Designing a minibinder for a mixed greasy and polar face of a SWIM domain

How does a small helical protein hold a surface that is greasy in one place and polar in the next? This is the problem posed by one face of a SWIM-type domain-containing protein from Saccharolobus. Tyrosines and aliphatic side chains offer hydrophobic contact, arginine and aspartate add charge, and a nearby loop exposes backbone groups that want hydrogen-bond partners. A binder has to satisfy all three without burying a polar group unpaired.

Target sequence: MEDYRIQIKARKAVKEKRYINIRSSDGIFSIFIYLGKSQDYIVTSNACTCPSYLFNVILKKKHKYCYHIIGLKYALTAEQITRIMLPINEIRDILIDIYAYGKSLKLRKLMSRKENDFE
Starting binder sequence: NKYIKKMAKILKEFLSDSLTIESKRKFKKNKKEIKKKFKKFEDELAKLKGPRSIQIIAHLKELFGIQ

Structure prediction before any mutation:
Amino acid sequence: MEDYRIQIKARKAVKEKRYINIRSSDGIFSIFIYLGKSQDYIVTSNACTCPSYLFNVILKKKHKYCYHIIGLKYALTAEQITRIMLPINEIRDILIDIYAYGKSLKLRKLMSRKENDFE
Amino acid sequence: NKYIKKMAKILKEFLSDSLTIESKRKFKKNKKEIKKKFKKFEDELAKLKGPRSIQIIAHLKELFGIQ
């Protein structure tokens, strides 16, 4: 049973527009990214690259999901996801950086420029 | 950090081929090829030892639909 605190964090994450969908230019490959304050997490419906997923889901088996996964489910339902399209080679580089280093500076620069254009 | 650089290299080898295969894939044939490349990747990443390797392996299984 999930903690109400996890659900509150998940809804807050959606409200803060932390979820990005990146699609390949051919439209075949698609991924979801959670933009944290200083770290990025690759999120699916059942897995996440965040520390909470590692410690509380995989190792301790305390929770079924981290709040990033639950928030993705809410963001999809509410259609509160920023969608971008990139060539597959740029998606590869972003994924390598997030898996290995925990964040993608390329992605953060791209999203910062987009936010400046918006407001 | 030498551990992180090794991890990045192993990830690059797997992702470079597997994302290309996925984006240009024709049914069924490509799943078998990706599974083969994933097994090699899994073996190499496990040699680095560490809890993050477990998380990355599990996550990539989800991302590529591998059991």

The starting binder is a 67-residue minibinder that uses two of its three helices. On helix 1, I4, A8 and L11 lie along the target's Y99, A100 and Y101, while L19 reaches F29, I88 and R92. On helix 3, the side chains of R52, Q55 and H59 hydrogen-bond to target backbone, I56 and L60 touch Y99, E62 sits by the loop at T44, N46 and A47, and L63 meets F29 and I31. Every structure and every change in binding described here was computed, not measured. Each mutant is compared with the incumbent, the best design so far.

What happens when L60, on helix 3 against the target's Y99, changes shape but stays greasy, as L60I?
Prediction: binding is improved, and L60I becomes part of the incumbent. Both side chains touch Y99. The branched isoleucine may simply fit the tyrosine better, though the contacts barely separate the two.

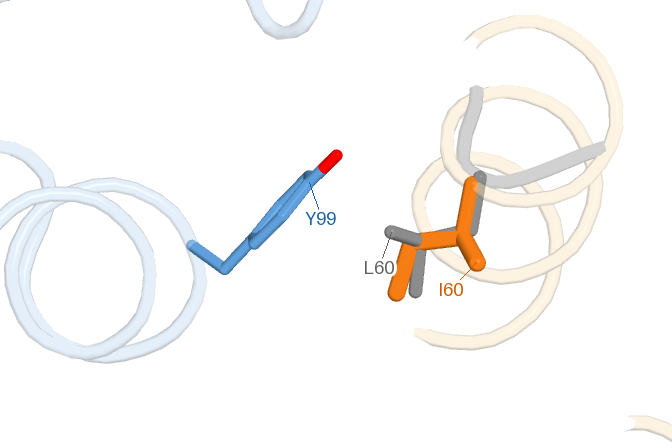
Close-up of L60I beside the target's Y99, with the old side chain in gray, the new one in orange and target residues in blue. These views use one predicted model apiece and draw its polar contacts as dashes; the description keeps to bonds found in a majority of the models.

Can P51, at the start of helix 3 near the target's L54, become charged, as P51E?
Prediction: the mutation is neutral, and the incumbent stays. Proline touches L54; glutamate touches L54 and L59. The carbon chain of glutamate can probably cover greasy neighbors while its charge stays in water.

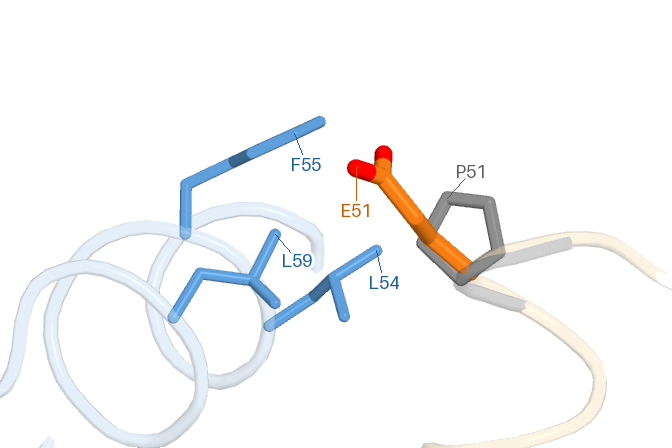
Close-up of P51E with the target's L54, F55 and L59.

How does the design take L11K on helix 1 together with I56M and F64Y on helix 3?
Prediction: this mutant binds far worse, and the incumbent stays. L11 and I56 both touch the target's Y99, and L11 also touches A100; F64 has no steady contact. The model finds no reliable placement for the mutant, so its new contacts cannot be read. A charged lysine in a greasy spot is a plausible cause, but the three mutations are not separated.

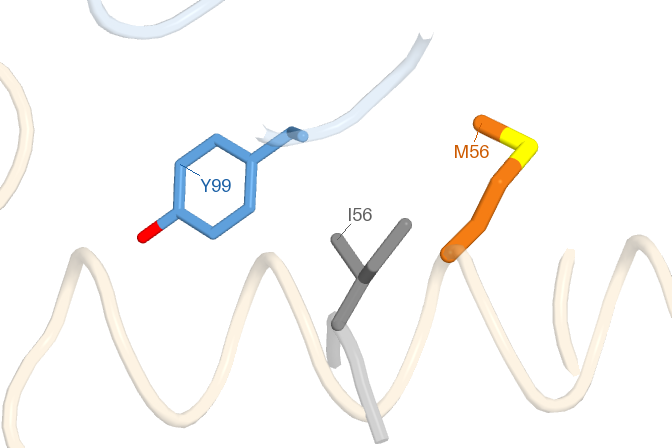
Close-up of I56M, laid onto the earlier design's pose, with the target's Y99.

What if helix 1 carries A8L and E22D while helix 3 carries R52E?
Prediction: the combination is severely damaging, and it is not kept. In the incumbent, the R52 side chain hydrogen-bonds to the backbone of the target's T49, I98 and Y99, A8 makes light contact near Y101, and E22 touches F29. The mutant has no dependable pose. Glutamate cannot donate hydrogen bonds to backbone carbonyls as arginine can, which makes R52E a suspect, not a proven culprit.

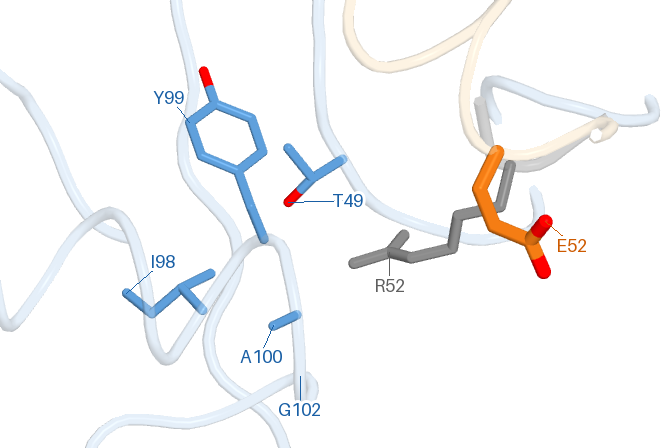
Close-up of R52E with the target's T49, I98, Y99, A100 and G102.

Do L15M and L19M on helix 1, with I60E and F64L on helix 3, suit the site?
Prediction: the mutant strongly underperforms in silico, and the incumbent stays. It loses a trustworthy pose. Before the change, L15 touches the target's L95, L19 spans F29, I88, R92 and L95, and I60 rests on Y99. Placing a charge at 60 against a tyrosine face probably hurts, but the methionines could contribute too.

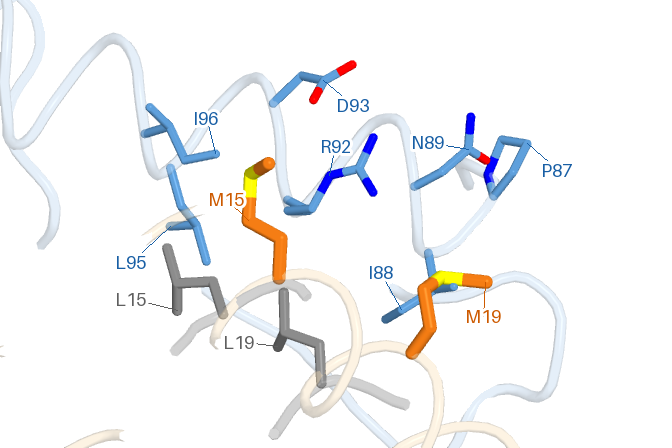
Close-up of L19M and L15M, laid onto the earlier design's pose, with the target's I88, R92, L95 and I96.

Does it matter whether residue 7 on helix 1, facing the target's A100, is methionine or isoleucine, as in M7I?
Prediction: binding is unchanged, and the incumbent keeps M7. Both side chains touch A100. Two greasy residues of similar size appear interchangeable beside a small alanine.

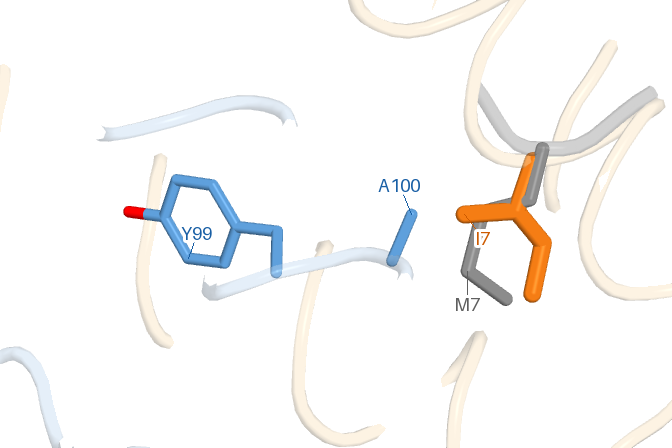
Close-up of M7I with the target's Y99 and A100.

Is there room for more bulk at A8 on helix 1, near the target's I96, A100 and Y101, as A8I?
Prediction: the mutation is tolerated but brings no gain, so the incumbent stays. Isoleucine makes firmer contact with all three residues, yet L11 loses A100 and S23 loses I88. The added contact may be offset by those losses.

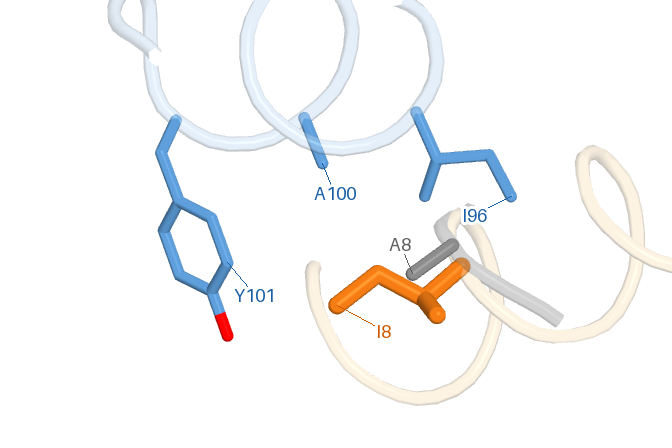
Close-up of A8I with the target's I96, A100 and Y101.

What does helix 1 do with M7I and L19F, when R25G is added in the loop that follows?
Prediction: the mutant binds better and becomes the new incumbent. I7 still touches the target's A100. F19 keeps F29, I88 and R92 but gives up L95, while S16 gains a hydrogen bond to R92 and F64 now meets F29. Residue 25 has no steady contact before or after. M7I alone was neutral, so the gain probably needs L19F, R25G or both; an aromatic ring beside F29 and R92 is chemically reasonable.

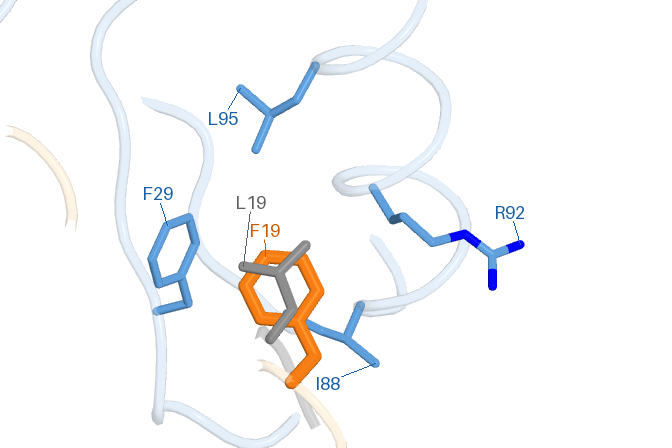
Close-up of L19F with the target's F29, I88, R92 and L95.

Can A8E and L15T on helix 1 combine with I60V and E62M on helix 3?
Prediction: binding is sharply reduced, and the mutant is dropped. No reliable pose survives. The incumbent's L15 touches the target's R92 and L95, I60 touches Y99, and E62 hydrogen-bonds to N46. Threonine is smaller and more polar than leucine, and methionine cannot replace the charged group of E62, so several changes could share the blame.

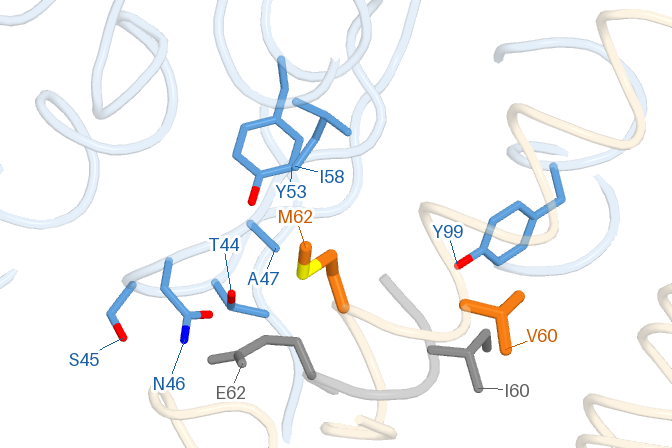
Close-up of E62M and I60V with the target's T44, N46, A47 and Y99.

Will the acid at 62, on helix 3 by the target's T44, N46 and A47, work one carbon shorter, as E62D?
Prediction: the change is neutral, and the incumbent stays. Aspartate hydrogen-bonds to T44 and N46 and still touches A47. Keeping the acid seems to keep the polar pairing.

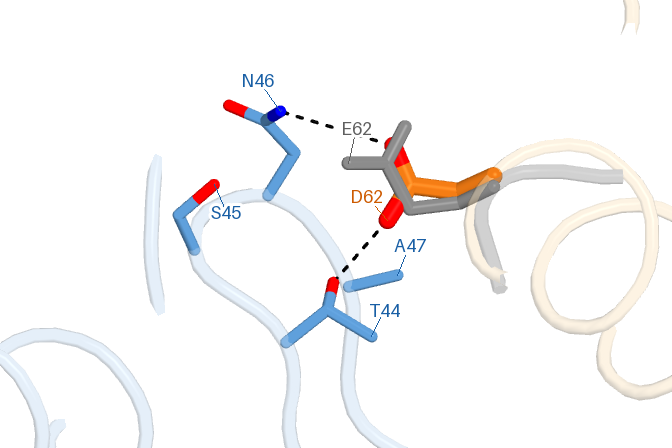
Close-up of E62D with the target's T44, S45, N46 and A47.

Can I4, near the start of helix 1 beside the target's A100 and Y101, become polar, as I4Q?
Prediction: binding is unchanged, and the incumbent keeps I4. Glutamine touches the same two residues. Its long side chain can probably cover them while its polar end remains hydrated.

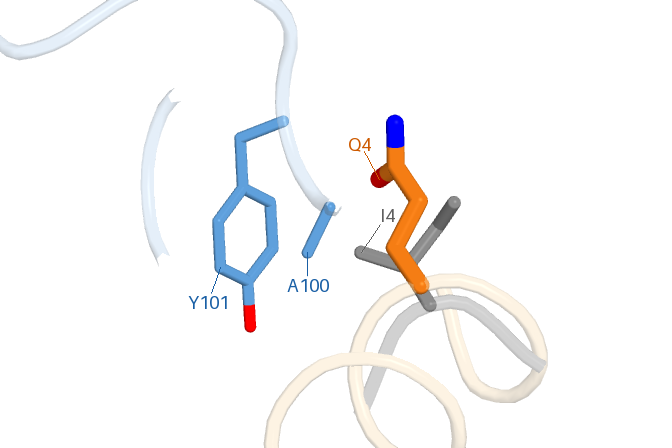
Close-up of I4Q with the target's A100 and Y101.

How do F19L and E22S on helix 1 fare with H59N and E62D on helix 3?
Prediction: the mutant performs on a par with the incumbent, which stays. L19 still touches the target's F29, I88 and R92. N59 keeps its hydrogen bonds to Y99 and to the backbone of I42, though it loses contact with C48, and D62 pairs with T44 and N46. Asparagine, like histidine, is polar and can hydrogen-bond, which may be why the swap is absorbed.

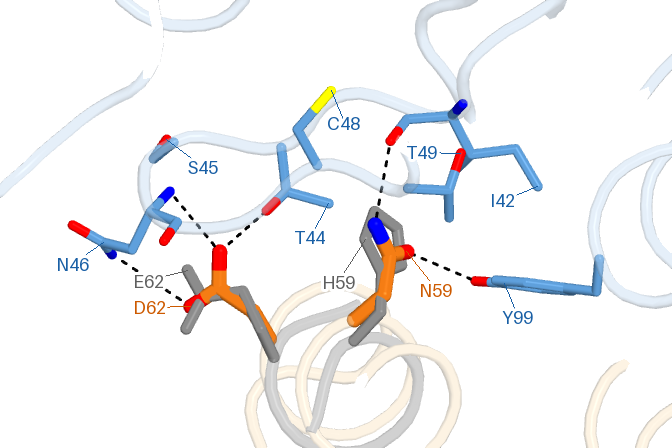
Close-up of H59N and E62D with the target's I42, T44, N46, T49 and Y99.

What do A8W and L15M on helix 1 do alongside E62A and F64W on helix 3?
Prediction: this set is highly deleterious, and the incumbent stays. W8 gains a hydrogen bond to the target's D97, and M15 touches R92, I96 and Y99. Against that, A62 loses the hydrogen bond to N46, S16 loses its bond to R92, and both W64 and L63 lose F29. Alanine is too short and nonpolar to replace the acid, but that alone may not explain so large a drop.

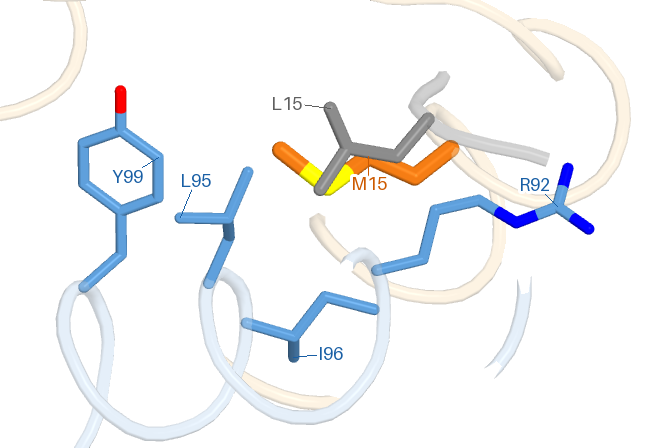
Close-up of L15M with the target's R92, L95, I96 and Y99.

What follows from I4Q, K12R and E22L on helix 1, plus K26R in the next loop?
Prediction: the mutant outperforms in silico and becomes the incumbent. Q4 holds the target's A100 and Y101. R12 keeps I96 and gains a salt bridge with D93, though it also sits near the like-charged R92. L22 makes only light contact with I28 and F29, as E22 did, and residue 26 has none. I4Q alone was neutral, so the salt bridge is a plausible source of the gain, not an isolated one.

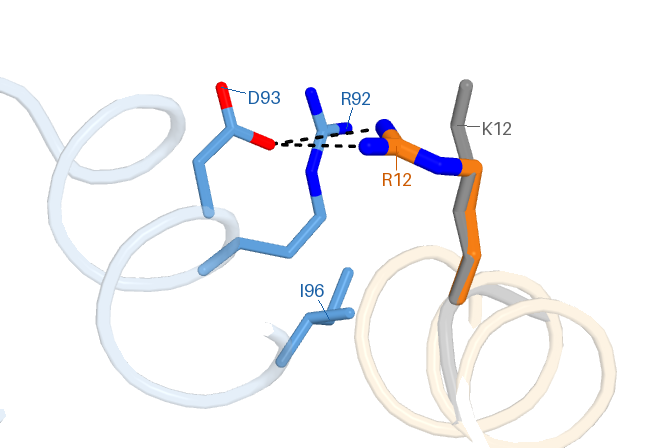
Close-up of K12R with the target's R92, D93 and I96.

Can S16D on helix 1, K35L on helix 2 and P51L on helix 3 be combined?
Prediction: the trio is neutral, and the incumbent stays. D16 trades a hydrogen bond with the target's R92 for a salt bridge, L51 moves from L54 to F55 and L59, and residue 35 touches nothing steadily. The opposite charge suits R92, but any benefit may be spent on losing water around the acid.

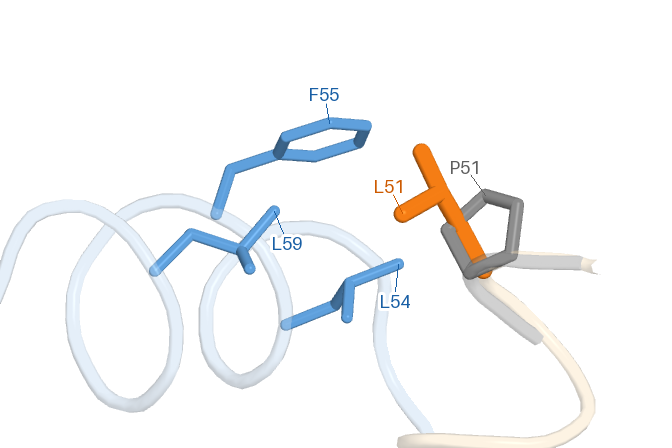
Close-up of P51L with the target's L54, F55 and L59.

Does helix 3 accept P51L, H59D and E62D together?
Prediction: binding is about the same, and the incumbent stays. L51 still touches the target's L54. D59 keeps a hydrogen bond to Y99 and swaps the backbone of I42 for that of C48, while D62 bonds to T44 and N46. A small acid can still accept hydrogen bonds, which probably limits the cost.

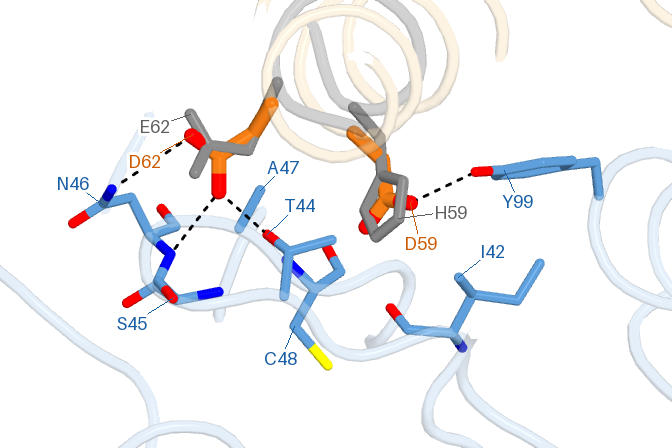
Close-up of H59D and E62D with the target's I42, T44, N46, C48 and Y99.

What becomes of R12W and F19Y on helix 1 with R52E and E62W on helix 3?
Prediction: the mutant is badly damaging, and the incumbent stays. W12 loses the salt bridge with the target's D93, Y19 loses F29, E52 loses the hydrogen bonds to the backbone of I98 and Y99, and W62 loses the one to N46. Removing so many polar pairings at once likely explains much of the drop, though not which loss matters most.

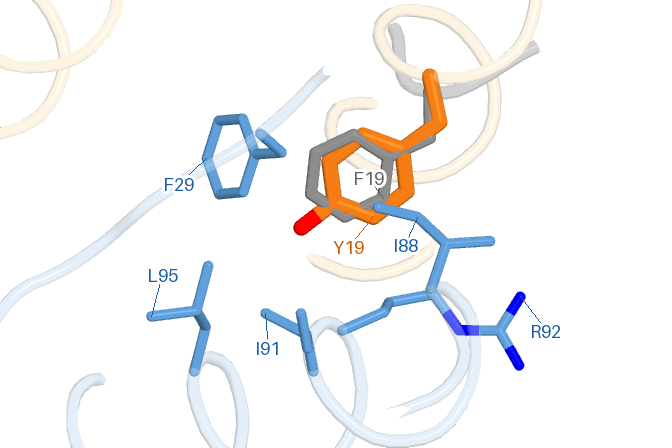
Close-up of F19Y with the target's F29, I88, R92 and L95.

Can the charge at 12 be reversed, as R12E, with S23K also on helix 1 and P51L on helix 3?
Prediction: the mutant is tolerated without advantage, and the incumbent stays. E12 keeps the target's I96 but loses the salt bridge with D93; K23 touches its surroundings lightly, and L51 shifts to F55. Leaving the like-charged R92 may compensate for losing D93.

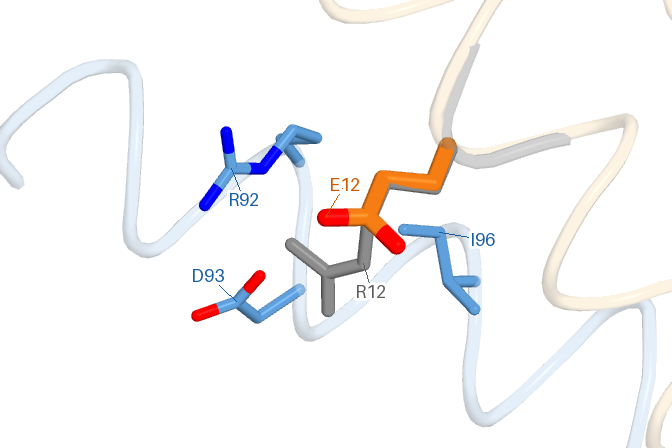
Close-up of R12E with the target's R92, D93 and I96.

The overall best is therefore the incumbent carrying I4Q, M7I, K12R, L19F, E22L, R25G, K26R and L60I. Its predicted binding is far better than the starting design's.

Final binder sequence: NKYQKKIAKILREFLSDSFTILSKGRFKKNKKEIKKKFKKFEDELAKLKGPRSIQIIAHIKELFGIQ

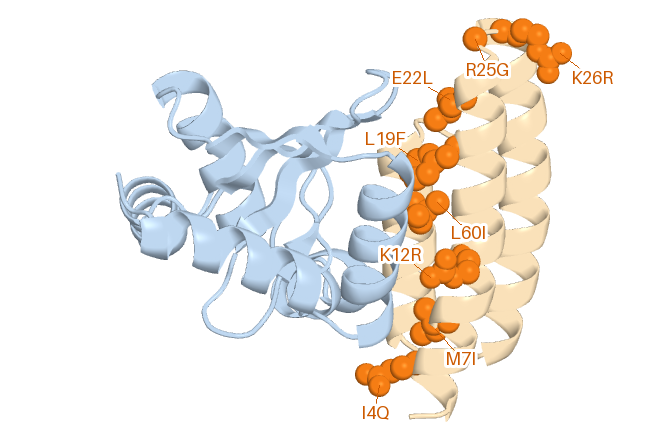
The whole final complex, with the target in pale blue, the binder in pale orange and the side chains that differ from the start as orange spheres.

What does this target want from a binder? The predictions favor a greasy helix 3 face against the target's Y99: isoleucine at 60 is the clearest single gain, and I56 is best left alone. They favor keeping R52, whose side chain reaches target backbone, since both mutants with glutamate there fell sharply, though always in company. At 62 they favor an acid: aspartate matches glutamate, while the mutants carrying methionine, alanine or tryptophan all did badly. Position 59 accepts histidine and, within neutral combinations, asparagine or aspartate.

On helix 1, the predictions favor leucine at 11 and 15, and a greasy residue at 19 near F29, I88 and R92. Phenylalanine arrived there with a gain, but leucine later held level in a combination, so the ring is not proven essential. Positions 4, 7, 8 and 51 are forgiving, at least to the single changes tried. Arginine at 12 can reach D93, yet a neutral mutant with glutamate there suggests that the salt bridge is helpful at most. The main things to avoid are charge against Y99 and the loss of the polar side chains that serve the target's backbone and loop.